The target was a YdhG-like domain-containing protein from Actinomycetes. Its binding site combined strands rich in aromatic side chains with loops carrying many charged and polar ones.

Target sequence: MVAPESIDAYIAACADPEVAKRLQRIRETIAAEVPDPEEKIRYGMPAIMLGGRYALHFAAWKKHIGLYPVPTLPAVLEPEVAPFRREKDSVVFPHREPIPYELIGRIAAGVVAQRRAAGN

The binder was a 119-residue nanobody with the starting sequence: QVQLQESGGGLVQPGGSLRLSCAASGFTSSDFIDSWVRQAPGEGREWVSTIVNIDGSTYYADSVKGRFTIARDNVKNTLYLLMDSLKSDDTAVYYCARVVLSSDIRKYWGQGTQVTVSS

Structure prediction before any mutation:
Amino acid sequence: MVAPESIDAYIAACADPEVAKRLQRIRETIAAEVPDPEEKIRYGMPAIMLGGRYALHFAAWKKHIGLYPVPTLPAVLEPEVAPFRREKDSVVFPHREPIPYELIGRIAAGVVAQRRAAGN
Amino acid sequence: QVQLQESGGGLVQPGGSLRLSCAASGFTSSDFIDSWVRQAPGEGREWVSTIVNIDGSTYYADSVKGRFTIARDNVKNTLYLLMDSLKSDDTAVYYCARVVLSSDIRKYWGQGTQVTVSS
């Protein structure tokens, strides 16, 4: 297995067409919330750059798609995200369950807002 | 402070076997991705293998598939690379690396261990 050089290549290498479709929609959902998005592969994972050195990464694993890093979000949003957290900053979406794309968009917007407020 | 420390390298004949170890200390997150990366003399770094701690998924470069096995012992906090059927092309410094998926994503490297395959 050779590490893909682009998000297009990563998705094209995905054996399960349903997972590939989900990855594509997650990609589009995140990019829509990011000002001037730039796509990369970082650490072997699709990444949408948030400006500077920060990115939101997503990847398909054996049983789920992961989204990284998702720090603690505002109290109004965090209760909706909490069921999808595995570790402190990891959010996971099992392949056997529907993907909450609208929520992913709100997560991405929340992370972007936190990075801007921290002042890089 | 966090640290990755490789060991287990050495001189081995073609067709031989080695087990590399990477001891991890000081890390507080269990949400990480571990990899082996190698660098042969005069060449760039080449990704070898990855294990995802979350679900145990493993991935291998085509050049090592079927010959190398990546594994983790979470009790010992140690990453392994079991290398069988070694070839001269496997001669390199082998590094372990950890990507921590919490707060800001960060990548940490060990210091490397030399593997030499020579008759």

Residues are numbered sequentially along each chain, without an antibody numbering scheme. The target's strands contributed M45, Y54, H57, W61, H64 and Y68 to the site, and its loops contributed Y43, K62, K63, P69 and the stretch from R86 to S90. Each round introduced mutations into the best design so far, the current lead, and the variant was compared with that lead. All structures and outcomes were computed, and none was measured experimentally.

## Round 1: D31K

The CDR1 mutation D31K caused a large decrease in predicted binding. Binder D31 had rested against target E87 and hydrogen-bonded to target S90, whereas the lysine variant could not be placed reliably on the target. Lysine is longer and cannot accept a hydrogen bond, which may explain why it did not suit this loop despite the nearby acidic residues. The starting design remained the lead.

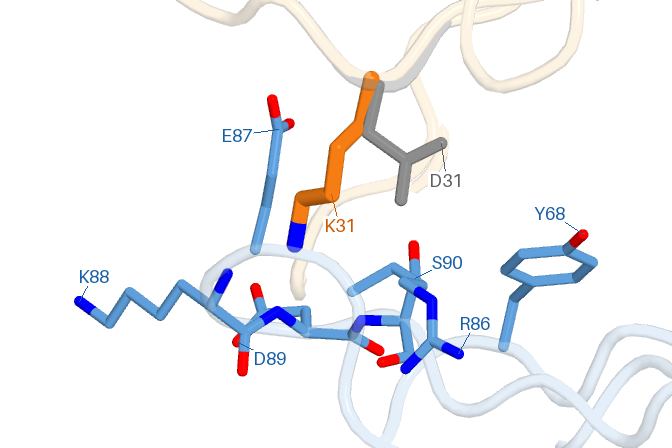
Binder D31K beside target Y68 and R86 to S90, with the old side chain in gray, the new one in orange and target residues in blue. Dashes in these pictures mark polar contacts in a single prediction; the description keeps to bonds found in a majority of the models.

## Round 2: S30N and I105V

Carrying S30N in CDR1 and I105V in CDR3, the nanobody was predicted to bind more strongly, and it became the current lead. Binder S30 had hydrogen-bonded to target E87, which N30 only grazed. The smaller V105 kept the isoleucine's contacts with target Y43, H57, Y68 and P69. In CDR2, binder T58 and Y59 gained hydrogen bonds to target K62, while D55 lost its bond to that residue's backbone. This rearrangement may have helped, but neither mutation could be credited individually.

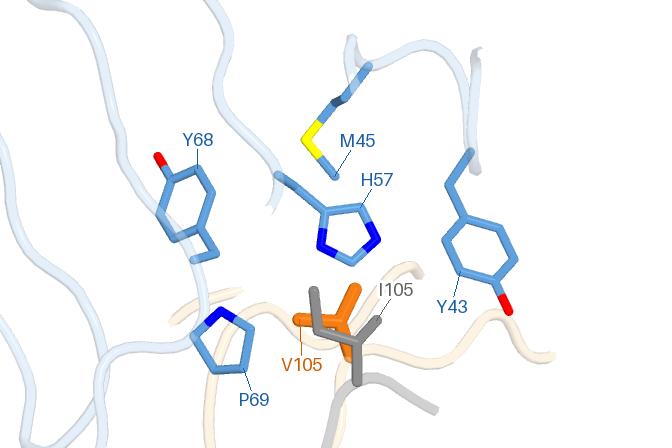
Binder I105V among target Y43, M45, H57, Y68 and P69.

## Round 3: Y59D

Judged against the current lead, the Y59D variant's modelled hold was about as firm. In CDR2, Y59 had lain against target W61 and K62 and hydrogen-bonded to the K62 backbone. Aspartate made no lasting contact, and binder S57 also parted from K62, suggesting that these interactions were dispensable. The mutation was not carried forward.

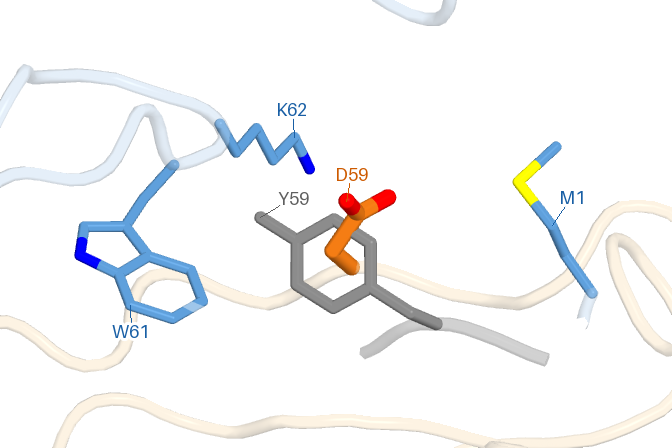
Binder Y59D near target M1, W61 and K62.

## Round 4: R106K

In CDR3, R106K roughly tied with the current lead on predicted binding. Binder R106 had sat close to the likewise positive target R53, while lysine merely brushed target Y43. Any relief of repulsion was apparently too small to matter, and arginine was retained.

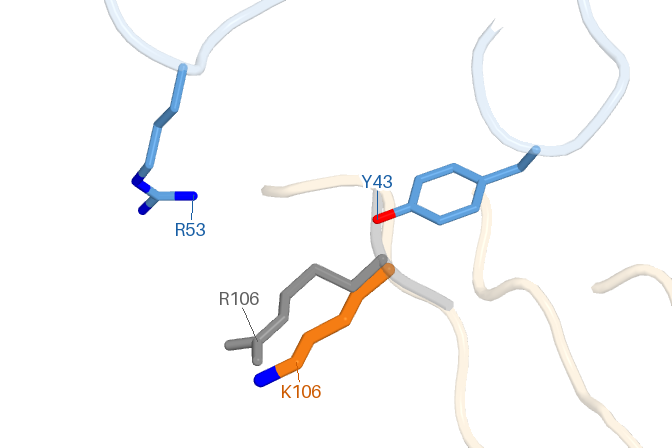
Binder R106K with target Y43 and R53.

## Round 5: V105H

The V105H variant, built from the current lead, was predicted to be a far weaker binder and was discarded. Valine had nestled among target Y43, H57, Y68 and P69, but histidine yielded no dependable model of the complex. This ring-lined pocket probably suited a compact aliphatic group better than a larger, polar ring.

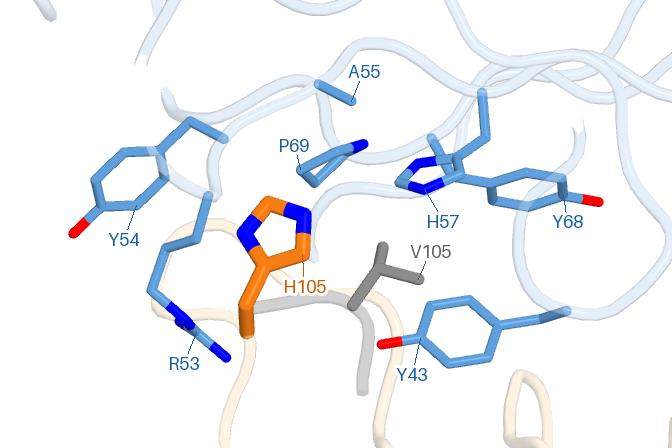
Binder V105H among target Y43, Y54, H57, Y68 and P69.

## Round 6: L101W and V105N

Together, the CDR3 mutations L101W and V105N sharply reduced predicted binding, and neither was kept. Binder L101 had contacted target M45 and Y68, next to the pocket holding V105, but the double mutant had no well-defined binding mode. Tryptophan may have crowded this surface, or asparagine may have buried an amide without suitable partners. The two effects could not be separated.

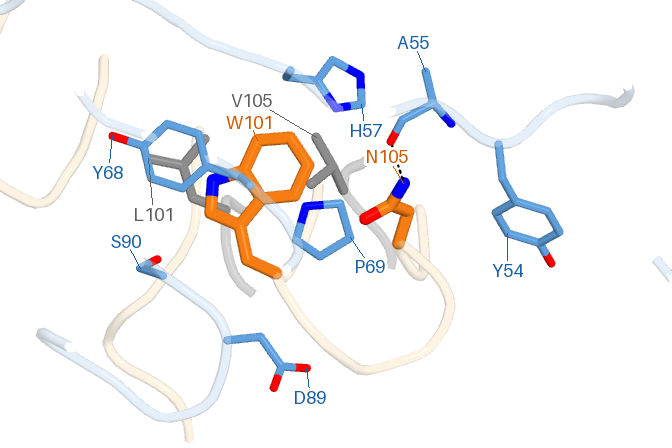
Binder L101W and V105N with target H57, Y68, P69, D89 and S90.

## Round 7: Y59E

With Y59E, the nanobody was expected to bind much as the current lead did. Glutamate replaced the tyrosine's packing and hydrogen bond with glancing contacts to target A60, W61 and K62. Binder S57 and T58 lost their interactions with K62, while binder T50 gained one with W61. Position 59 thus tolerated either acidic residue, although the lead kept its tyrosine.

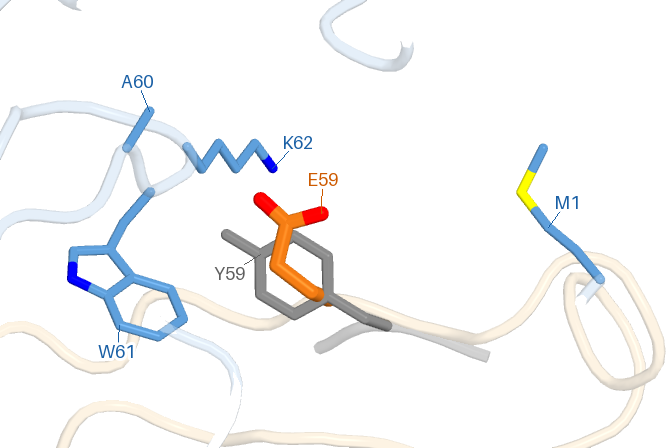
Binder Y59E near target M1, A60, W61 and K62.

## Round 8: V105W

The V105W variant's computed hold on the target was far looser than the current lead's. Where valine had fitted against target Y43, H57, Y68 and P69, tryptophan left no credible bound arrangement. Because a largely hydrophobic ring fared poorly, as histidine had, size or shape seemed a likelier common cause than polarity. Valine was retained.

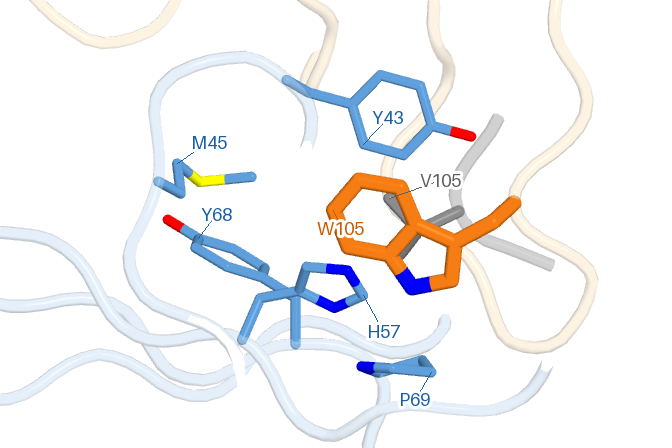
Binder V105W among target Y43, M45, H57, Y68 and P69.

## Round 9: I33T

The CDR1 mutation I33T finished about level with the current lead in predicted binding and was not adopted. Threonine preserved the isoleucine's contact with target W61, and binder D31 gained packing against target S90. A smaller branched side chain appeared sufficient at position 33, even with a hydroxyl group.

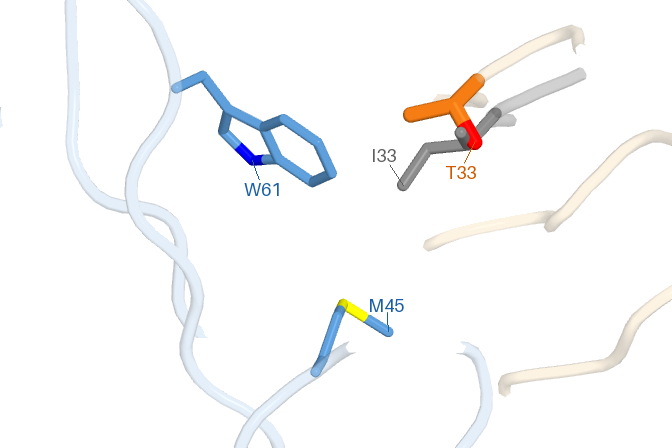
Binder I33T beside target M45 and W61.

## Round 10: V52F

Introducing V52F into CDR2 gave a weaker predicted binder, so the lead was unchanged. Phenylalanine contacted target W61 as valine had, but the nanobody shifted on the target. Binder I33 moved from target W61 to M45, binder I54 left target R86 for W61 and Y68, and binder S57 lost target K62. The added bulk seemed to displace its neighbours into a less favorable arrangement.

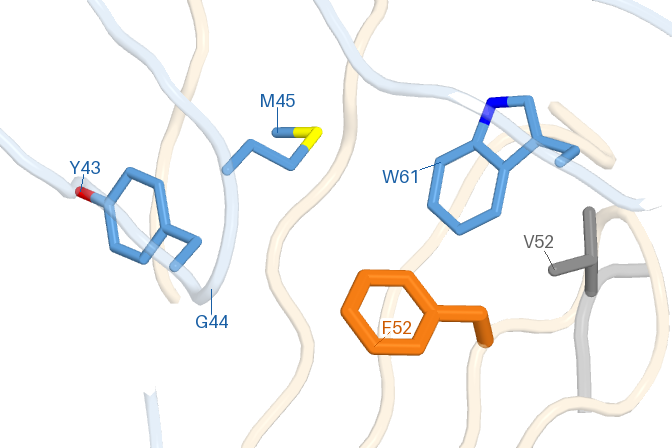
Binder V52F with target Y43, G44, M45 and W61.

## Round 11: D55L

Predicted binding decreased with the CDR2 mutation D55L, which was set aside. Aspartate had only skimmed target K63 and H64, whereas leucine settled against H64. However, binder S102 lost its packing with target D89, binder S103 lost its backbone hydrogen bond to it, and binder D31 came close to its like charge. These distant changes may have outweighed the local gain.

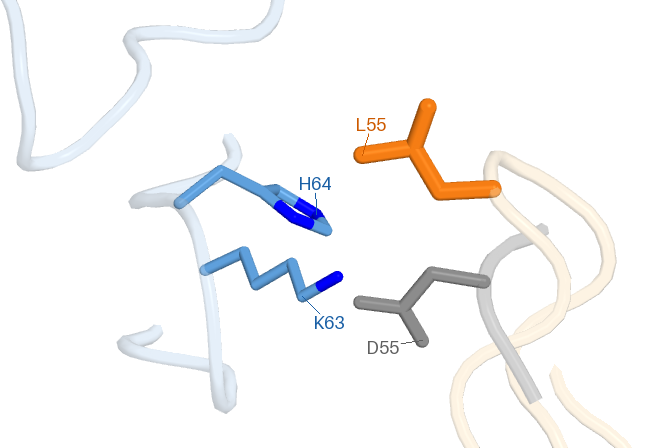
Binder D55L beside target K63 and H64.

## Round 12: S57L

Carrying S57L in CDR2, the nanobody was predicted to bind more weakly than the current lead, and serine was kept. Both side chains lay against target K62, and the only contact lost was between binder framework residue W47 and target M1. The contacts did not clearly explain the decline.

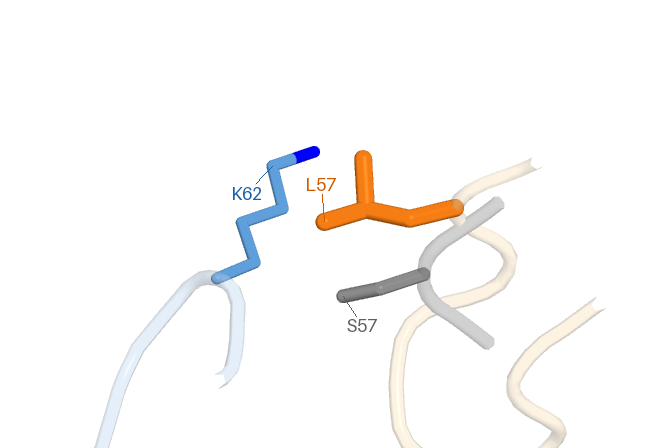
Binder S57L beside target K62.

## Round 13: K107A

The modelled hold of the CDR3 variant K107A was neither appreciably firmer nor looser than the current lead's. Alanine still contacted target Y43, suggesting that the lysine's length and charge added little. The close approach of binder R106 to target R53 disappeared without evident benefit, and the mutation was not retained.

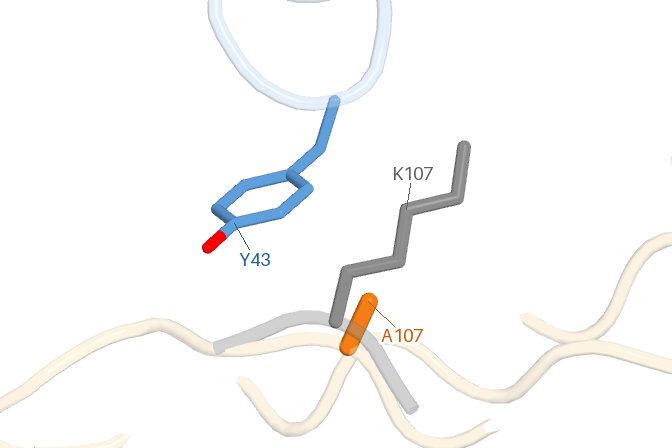
Binder K107A beside target Y43.

## Round 14: V52W and V105N

The combination of V52W and V105N lost heavily to the current lead on predicted binding and was dropped. Binder V52 had contacted target W61, and V105 had occupied the pocket beside target H57, but the variant could not be positioned with any certainty. Crowding at position 52 would be consistent with V52F. Asparagine at 105 was also suspect, although it had not been tested alone.

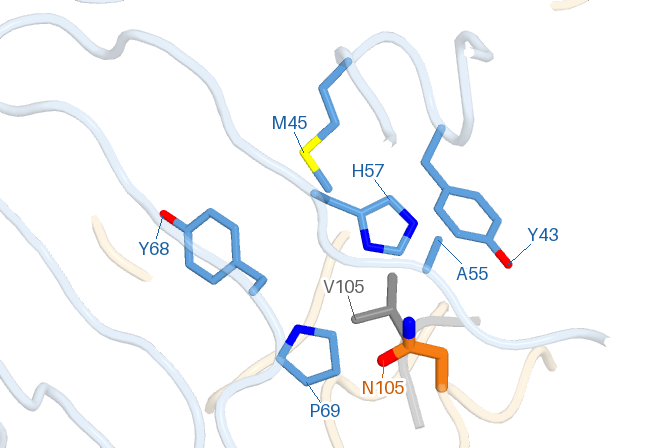
Binder V105N among target Y43, M45, H57, Y68 and P69.

## Round 15: S29Y

The CDR1 variant S29Y was the stronger predicted binder and became the current lead. Serine had made no persistent contact, whereas tyrosine reached target E87 and hydrogen-bonded to target S90 and the D89 backbone. Backbone hydrogen bonds also appeared from binder N30 to E87 and from binder L101 to S90, although binder S102 lost contact with D89. The longer side chain, offering both a ring and a hydroxyl, plausibly helped CDR1 engage this polar loop.

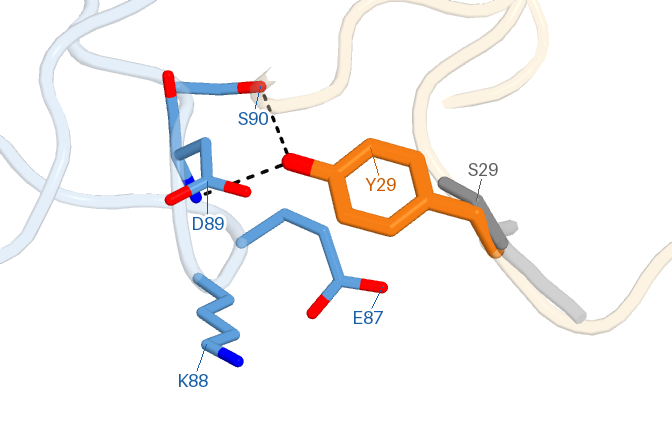
Binder S29Y beside target E87, K88, D89 and S90.

## Round 16: I33W

I33W produced a large fall in predicted binding and was not carried forward. Tryptophan kept the isoleucine's contact with target W61 and added target M45, while binder S103 gained a backbone hydrogen bond to target R115. However, binder Y29 lost its interactions with target E87 and S90, and binder N30 lost its bond to E87. The bulky ring may have levered CDR1 away from the loop.

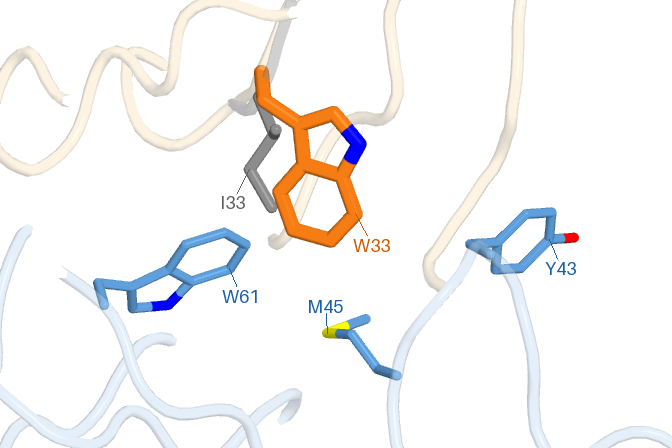
Binder I33W with target Y43, M45 and W61.

## Round 17: S103G

With S103G in CDR3, the nanobody was predicted to bind more strongly, and it became the current lead. The hydrogen bond from this position to target D89 used the binder's backbone and survived removal of the side chain. Binder Y29 exchanged its contacts with target E87, D89 and S90 for packing against K88, while binder D31 gained packing with K88 and a hydrogen bond to its backbone. Glycine's flexibility may have let the loops settle together more favorably.

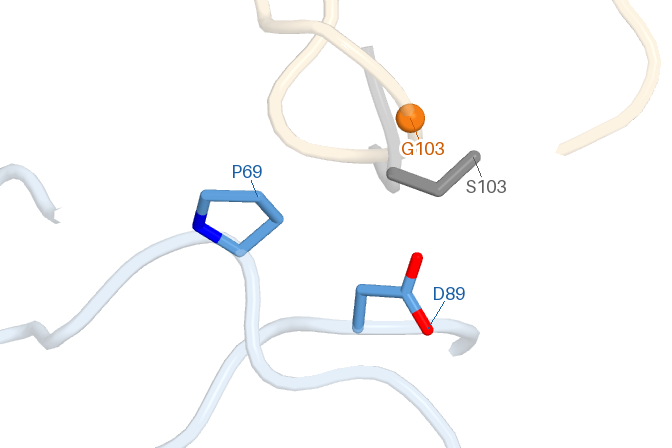
Binder S103G near target P69 and D89.

## The resulting interface

The best design overall carried S29Y, S30N, S103G and I105V. It was predicted to bind far better than the starting nanobody, and its interface was modelled with confidence.

Final sequence: QVQLQESGGGLVQPGGSLRLSCAASGFTYNDFIDSWVRQAPGEGREWVSTIVNIDGSTYYADSVKGRFTIARDNVKNTLYLLMDSLKSDDTAVYYCARVVLSGDVRKYWGQGTQVTVSS

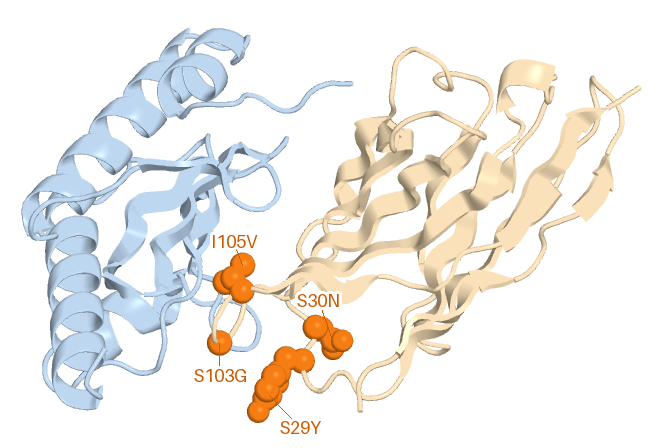
The whole final complex, with the target in pale blue, the binder in pale orange and the side chains that differ from the start as orange spheres.

The predictions favored a binder that met the target's aromatic surface with modest aliphatic side chains. In CDR3, V105 sat against target Y43, H57 and P69, with L101 on target M45 and Y68 and V99 on target Y43. Target W61 was best served by compact, branched binder residues: valine at 52, and isoleucine or threonine at 33. The target loop from R86 to S90 favored hydrogen-bonding partners, notably aspartate at binder position 31, supported by tyrosine at 29 and glycine at 103. Binder positions 59, 106 and 107 tolerated the substitutions tried.

The predictions disfavored aromatic rings at binder positions 33, 52 and 105, lysine at 31, and leucine at 55 or 57. Added bulk helped only at position 29, where the original side chain had made no lasting contact with the target.